Q: The target is a YqcC family protein from Teredinibacter turnerae, or possibly one domain of it: MTDKNTQIASLLMDIEYELRTLGVWSSTPPTPEQLASTQPFCIDTMTFVEWTQFVFIPKMLFIVKNAAPLPEKCGVAPMAEEYFRGQQRDITGLLSTMNKLDEVLSAT
The starting minibinder is: MRRRRRKRELLRQLRDMMELYRLLMRAGDDEDLLRRARRLMRFYWREFVELFREDDDDEERREAEEFFEFLFNR

Predicted starting complex, target first:
Amino acid sequence: MTDKNTQIASLLMDIEYELRTLGVWSSTPPTPEQLASTQPFCIDTMTFVEWTQFVFIPKMLFIVKNAAPLPEKCGVAPMAEEYFRGQQRDITGLLSTMNKLDEVLSAT
Amino acid sequence: MRRRRRKRELLRQLRDMMELYRLLMRAGDDEDLLRRARRLMRFYWREFVELFREDDDDEERREAEEFFEFLFNR
């Protein structure tokens, strides 16, 4: 229904593409125990990119598909910037996409 | 049985992508959407070729092939 949900869905597709292009997309899903983490970003059981792939994207797709309440703030772009700091990867596309997502979620 | 888990994960990802594609189709802009879906499907195709042997004859293989035919033949 909302233009916001359409924007989010489109950005989710692009985030997957950027992660796959960076070579960090995993074919091995986390265990139920890893997914049961109570820490922010599952920092104790998985990497930020694994969290993005297996927790964040599926959750956001569920929210958009079912018109559930959207989170008001996300902060994934800063997390990506910190995760890739010092790595020899060009994350310009990923950061651009994640900044757009953070902006969409911050807009009331 | 790492290969079997990877097959199931690939199918889950393909189903999710199809749902996302259908949602975005309703918003209109078929050419840009199709281009973006196809560039992702190349990654899925590489994994499909790795995981499904030529002689595999199961429902999972056929389901995956339907997704590829749908998007690559449009």
Where do they meet?

A: The binder's first two helices cover a helical face of the target. There, hydrophobic Ala9, Met13 and Leu61 lie among Ser10, Asp14, Glu16, Tyr17, Arg20 and Lys65, with a loop carrying Ser27 and Pro29 to one side. All structures and binding effects here are computed, with no experimental test.

Q: The starting binder is the baseline. What happens with Leu20→Phe in its first helix and Arg36→Lys, Phe43→Tyr and Tyr44→Phe in its second?

A: Predicted binding is reduced, so the baseline stays. Phe20 keeps leucine's partners and adds target Leu12, while Tyr43 and Lys36 retain much of the old contact. Phe44, lacking a hydroxyl, loses the hydrogen bond to target Glu16. That may cost something, but no mutation is isolated.

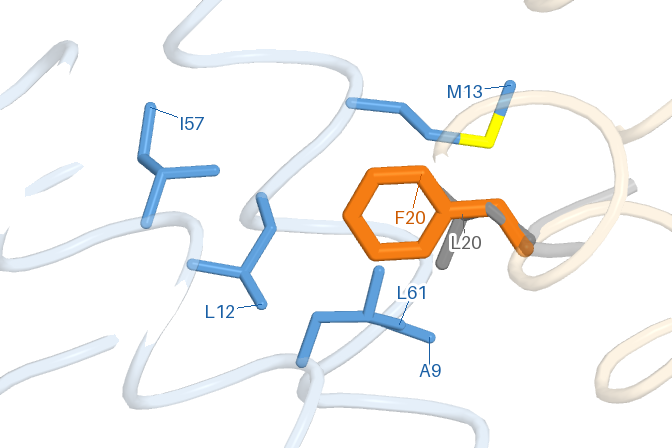
Leu20→Phe near target Ala9, Leu12, Met13 and Leu61, with the old side chain gray, the new one orange and target residues blue. Here and below, any dashes link polar atoms that lie close in one sampled model; only those that persist from model to model count as bonds in the text.

Q: What about Arg2→Leu, Glu9→Asn and Met17→Tyr in the first helix, with Arg36→Lys?

A: Computed binding goes up, and this becomes the baseline. Binder Tyr17 still lies against target Met13, and its hydroxyl adds a hydrogen bond to target Glu16, a plausible gain. Lys36 keeps arginine's hydrogen bond to the target Ser10 side chain and its salt bridge to Asp14. Asn9 retains target Pro29 but loses Phe54, and Leu2 grazes the target loop.

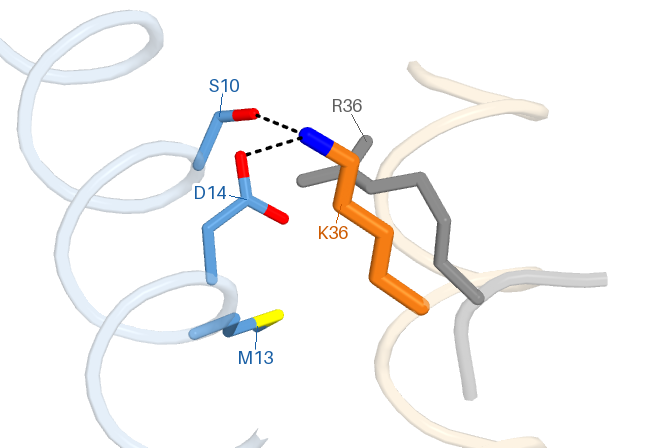
Arg36→Lys beside target Ser10, Met13 and Asp14.

Q: And Asp16→Ser in the first helix, with Leu40→Met in the second?

A: The pair is predicted to boost binding and is carried forward. Ser16 replaces a salt bridge to target Lys65 with hydrogen bonds, including one through the backbone. Flexible Met40 stays against target Met13 and Glu16 but leaves target Tyr17. Either could be responsible.

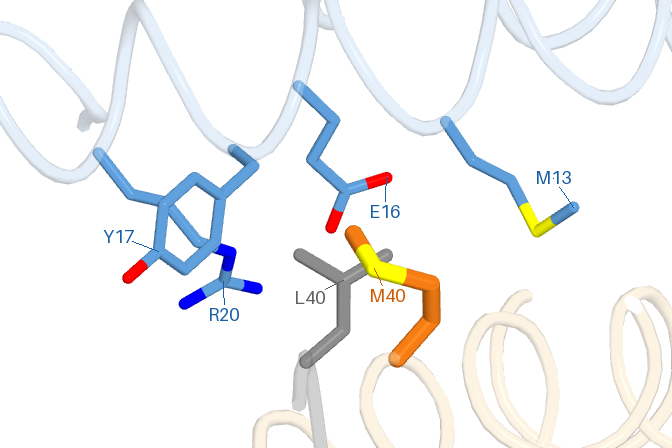
Leu40→Met among target Met13, Glu16, Tyr17 and Arg20.

Q: What follows from Met1→Ser at the binder's tip and Tyr44→Asn?

A: The modelled interaction gets much weaker, and both are dropped. Position 1 has no lasting target contact either way. The shorter Asn44 gives up tyrosine's packing and hydrogen bond with target Glu16 and only brushes Arg20. Binder Tyr17 also leaves target Met13, though the cause of the decline is unclear.

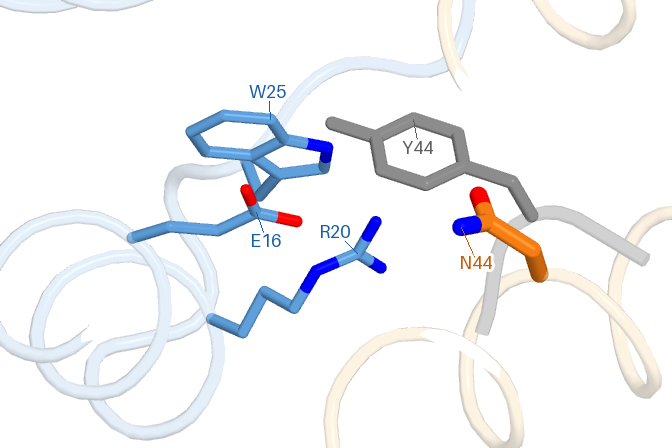
Tyr44→Asn near target Glu16, Arg20 and Trp25.

Q: How do Asp29→Ala in a loop, Leu33→Thr in the second helix and Arg62→Gly in the third fare?

A: This variant is predicted to bind more tightly and becomes the baseline. Position 29 still grazes target Thr6, position 62 stays off the interface, and Thr33 touches target Thr6 and Ser10 more lightly than leucine did. Binder Leu24 now meets target Thr6, and Ala37 meets Met13, so the smaller side chain may let the helices settle.

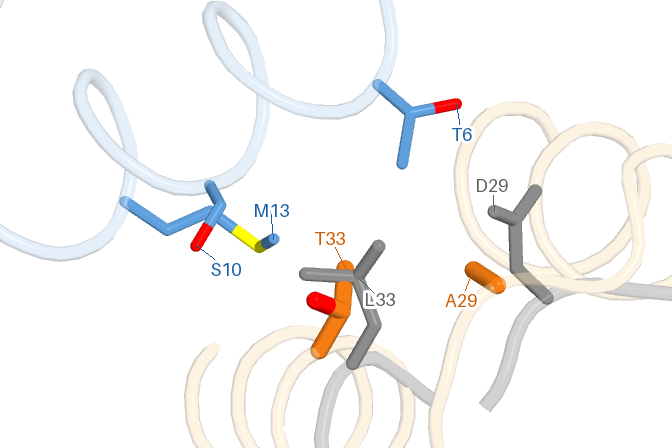
Leu33→Thr and Asp29→Ala near target Thr6, Ser10 and Met13.

Q: What about Leu20→Ile, with Lys36→Ile and Arg39→Lys in the second helix?

A: Computed binding goes down sharply, and the baseline stands. The binder cannot be placed reliably, so its new contacts are unknown. Leu20 had covered target Ala9 and Met13, and Arg39 lay against target Tyr17. Isoleucine at 36 cannot make lysine's bonds to target Ser10 and Asp14, a possible cause.

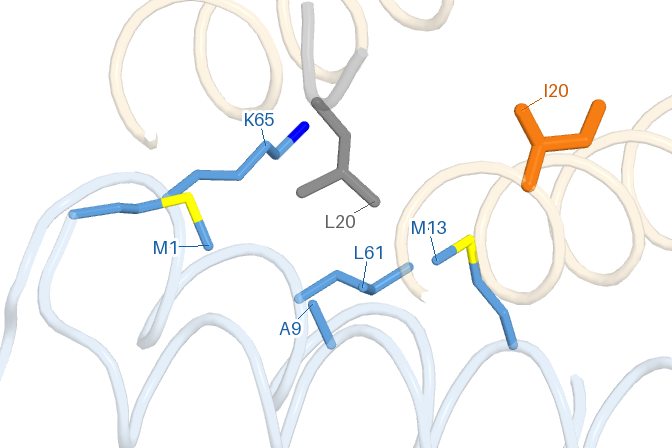
Leu20→Ile, laid onto the earlier design's pose, near target Ala9, Met13, Leu61 and Lys65.

Q: And Lys7→Ile in the first helix, together with Tyr44→Asn?

A: Predicted binding is improved, and both enter the baseline. Neither residue at 7 engages the target, and Asn44 again loses the hydrogen bond to target Glu16, so the contacts do not explain the gain. Tyr44→Asn has now accompanied opposite outcomes, suggesting that this bond is dispensable and that the surrounding sequence matters.

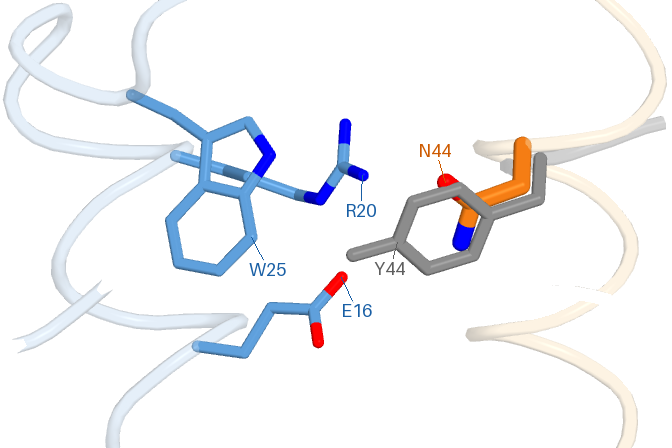
Tyr44→Asn beside target Glu16, Arg20 and Trp25.

Q: What do Ser16→Tyr and Lys36→Tyr do?

A: They are predicted to diminish binding greatly and are discarded. No dependable binding arrangement emerges. Bulky rings replace the small serine bonded to target Lys65 and the positive lysine paired with target Asp14, so crowding and lost charge pairing are both plausible.

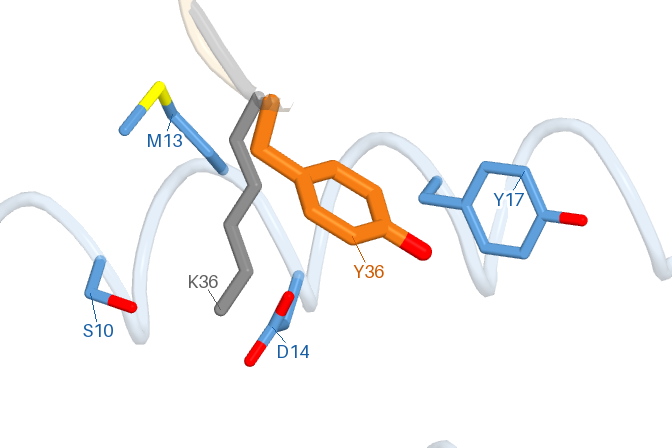
Lys36→Tyr, laid onto the earlier design's pose, near target Ser10, Met13, Asp14 and Tyr17.

Q: What about Glu47→Asp in the second helix and Asp57→Leu in a loop?

A: The modelled interaction gets weaker, so neither is kept. Glu47 only skimmed target Ser27, whereas Asp47 forms a salt bridge with target Arg20, and binder Asn44 gains hydrogen bonds. Position 57 remains off the interface, and binder Arg5 leaves target Pro29. Extra polar bonds evidently do not guarantee a better prediction.

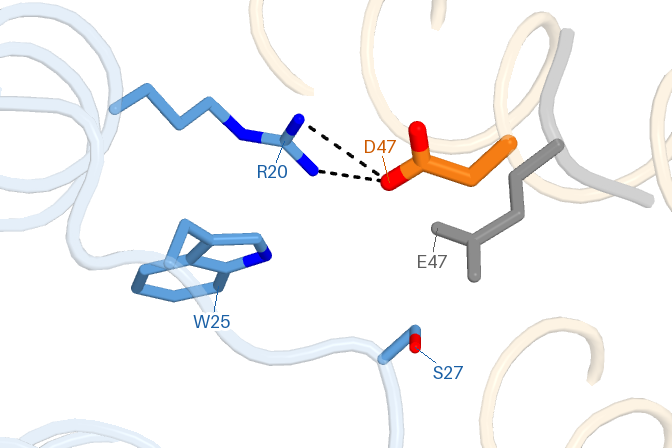
Glu47→Asp near target Arg20, Trp25 and Ser27.

Q: How about Arg39→Phe and Phe43→Asn, a helical turn apart?

A: This variant is predicted to bind more weakly and is set aside. Phe39 rests against target Tyr17, as arginine did. Asn43 keeps target Arg20 but loses the contact phenylalanine made with that tyrosine. A ring at 39 may be no substitute for one at 43.

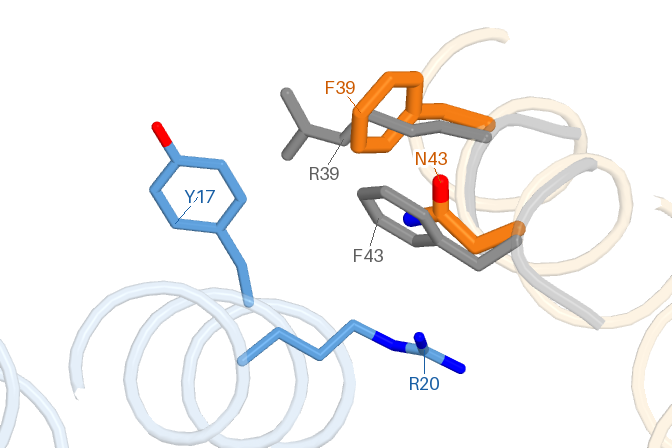
Phe43→Asn and Arg39→Phe beside target Tyr17 and Arg20.

Q: What happens with Leu20→Ile and Leu23→Tyr in the first helix, plus Ala37→Gly and Met40→Ile in the second?

A: Computed binding goes down, leaving the baseline in place. Ile20 shifts from target Ala9 and Met13 toward Leu61 and Val64, while Tyr23 trades target Lys65 for Asn5. Gly37 hardly reaches target Met13, though Ile40 keeps it and adds target Tyr17. Binder Ser16 loses its bonds to target Lys65. Thinner cover over the target's Met13 may contribute.

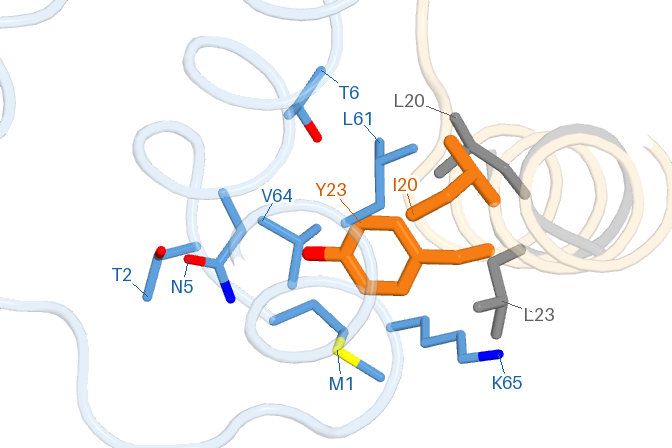
Leu20→Ile and Leu23→Tyr near target Asn5, Leu61, Val64 and Lys65.

Q: And Asn9→Val, Lys36→Gln, Ala37→Tyr and Phe43→Arg?

A: Predicted binding is greatly reduced, and all are dropped. The binder's placement is too uncertain to show contacts. Gln36 lacks the charge to pair with target Asp14, Tyr37 could crowd target Met13, and Arg43 could repel target Arg20. Val9's effect beside target Pro29 is unknown.

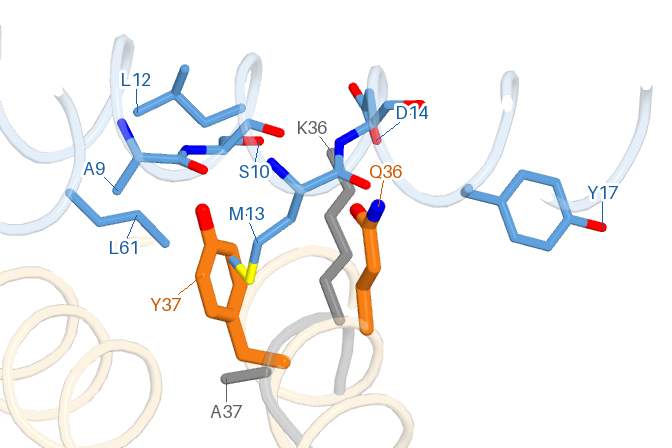
Lys36→Gln and Ala37→Tyr, laid onto the earlier design's pose, near target Ser10, Met13, Asp14 and Tyr17.

Q: What comes of Ser16→Ala, Met40→Ala and Asn44→Tyr?

A: Together they are predicted to diminish binding, so the baseline holds. Tyr44 restores the hydrogen bond to target Glu16. However, Ala16 keeps only the backbone bond to target Lys65, and Ala40 is too short to reach target Met13 or Glu16. Those losses may outweigh the restored bond.

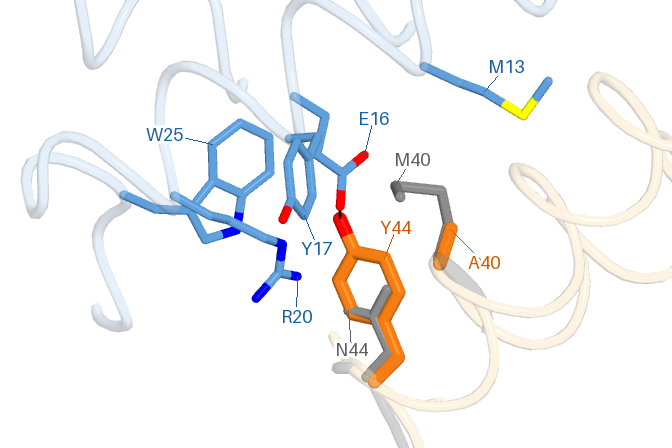
Asn44→Tyr and Met40→Ala near target Met13, Glu16, Tyr17 and Arg20.

Q: What about Ser16→Tyr with Glu19→Asp, both in the first helix?

A: The modelled interaction gets weaker, and neither is retained. Asp19 preserves the salt bridge to target Lys65, but Tyr16 loses serine's hydrogen bonds and only grazes that lysine. The binder still docks with Tyr16 here, hinting that Lys36→Tyr drove much of the earlier pair's decline.

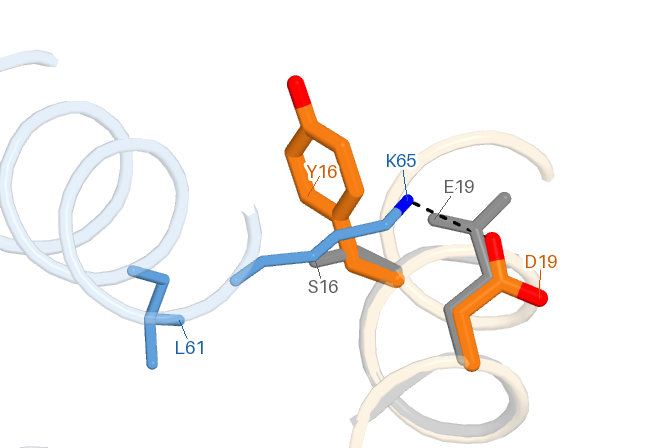
Glu19→Asp and Ser16→Tyr near target Leu61 and Lys65.

Q: How do Ala27→Thr in the first helix, Lys36→Arg and Phe43→Val fare?

A: This variant is predicted to bind far more weakly and is discarded. Thr27 keeps target Met1 and adds a hydrogen bond to Thr6. Arg36 preserves the bonds to target Ser10 and Asp14 but loses lysine's packing against Met13 and Asp14. Val43 leaves target Tyr17. Poorer packing may matter, although the starting binder docks with Arg36.

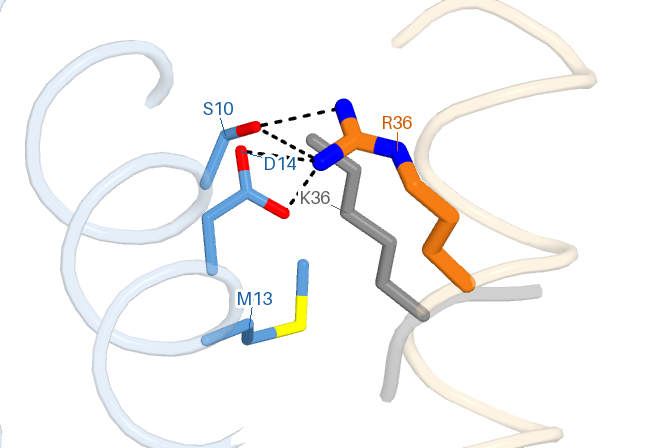
Lys36→Arg beside target Ser10, Met13 and Asp14.

Q: And Ser16→Leu, Leu20→Lys and Leu23→Ile along the first helix?

A: Computed binding goes down steeply, and the baseline stays. No trustworthy pose results. All three original residues touched target Lys65. Leu16 has no hydroxyl to offer it, Ile23 changes the shape beside it, and Lys20 would bring a like charge close while covering hydrophobic target Ala9 and Met13.

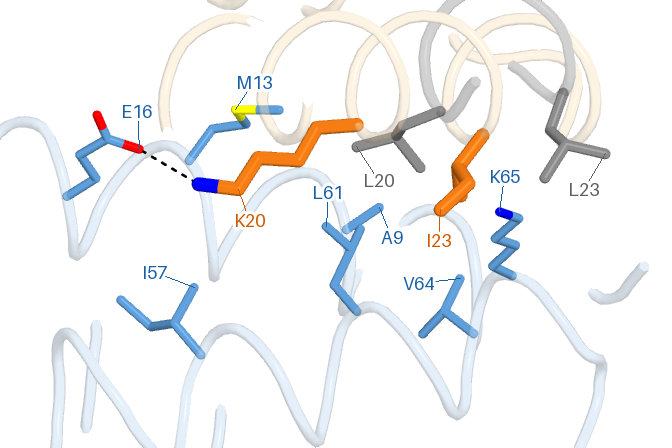
Leu20→Lys and Leu23→Ile, laid onto the earlier design's pose, near target Ala9, Met13, Leu61 and Lys65.

Q: Which design comes out best overall?

A: The baseline from the round pairing Lys7→Ile with Tyr44→Asn. It is predicted to bind far more tightly than the start, with a confidently modelled interface. It also carries Arg2→Leu, Glu9→Asn, Asp16→Ser, Met17→Tyr, Asp29→Ala, Leu33→Thr, Arg36→Lys, Leu40→Met and Arg62→Gly.
Its sequence is: MLRRRRIRNLLRQLRSYMELYRLLMRAGADEDTLRKARRMMRFNWREFVELFREDDDDEERGEAEEFFEFLFNR

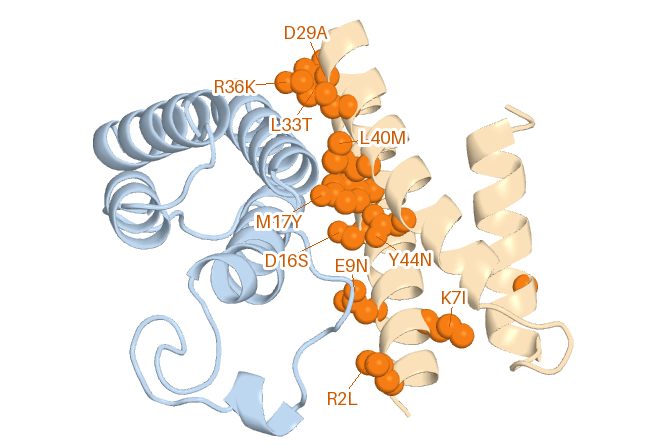
The final complex, with the target pale blue, the binder pale orange and side chains differing from the start as orange spheres.

Q: What does this target want from a binder?

A: The predictions favor close packing around target Met13, supplied by binder Leu20, small Ala37, long Met40 and Tyr17, which also hydrogen-bonds to target Glu16. They favor lysine at 36 for target Ser10 and Asp14, and phenylalanine at 43 against target Tyr17 and Arg20. Target Lys65 suits a small hydroxyl side chain at 16 and an acid at 19, while binder Arg5, Arg6 and Asn9 hold the target loop.

They disfavor uncharged residues at 36, bulky ones at 16, replacing Leu20 or Phe43, and trimming Met40 to alanine. Added polar bonds to target Arg20 bring no consistent predicted benefit. Since every round combines mutations, each of these preferences is an inference.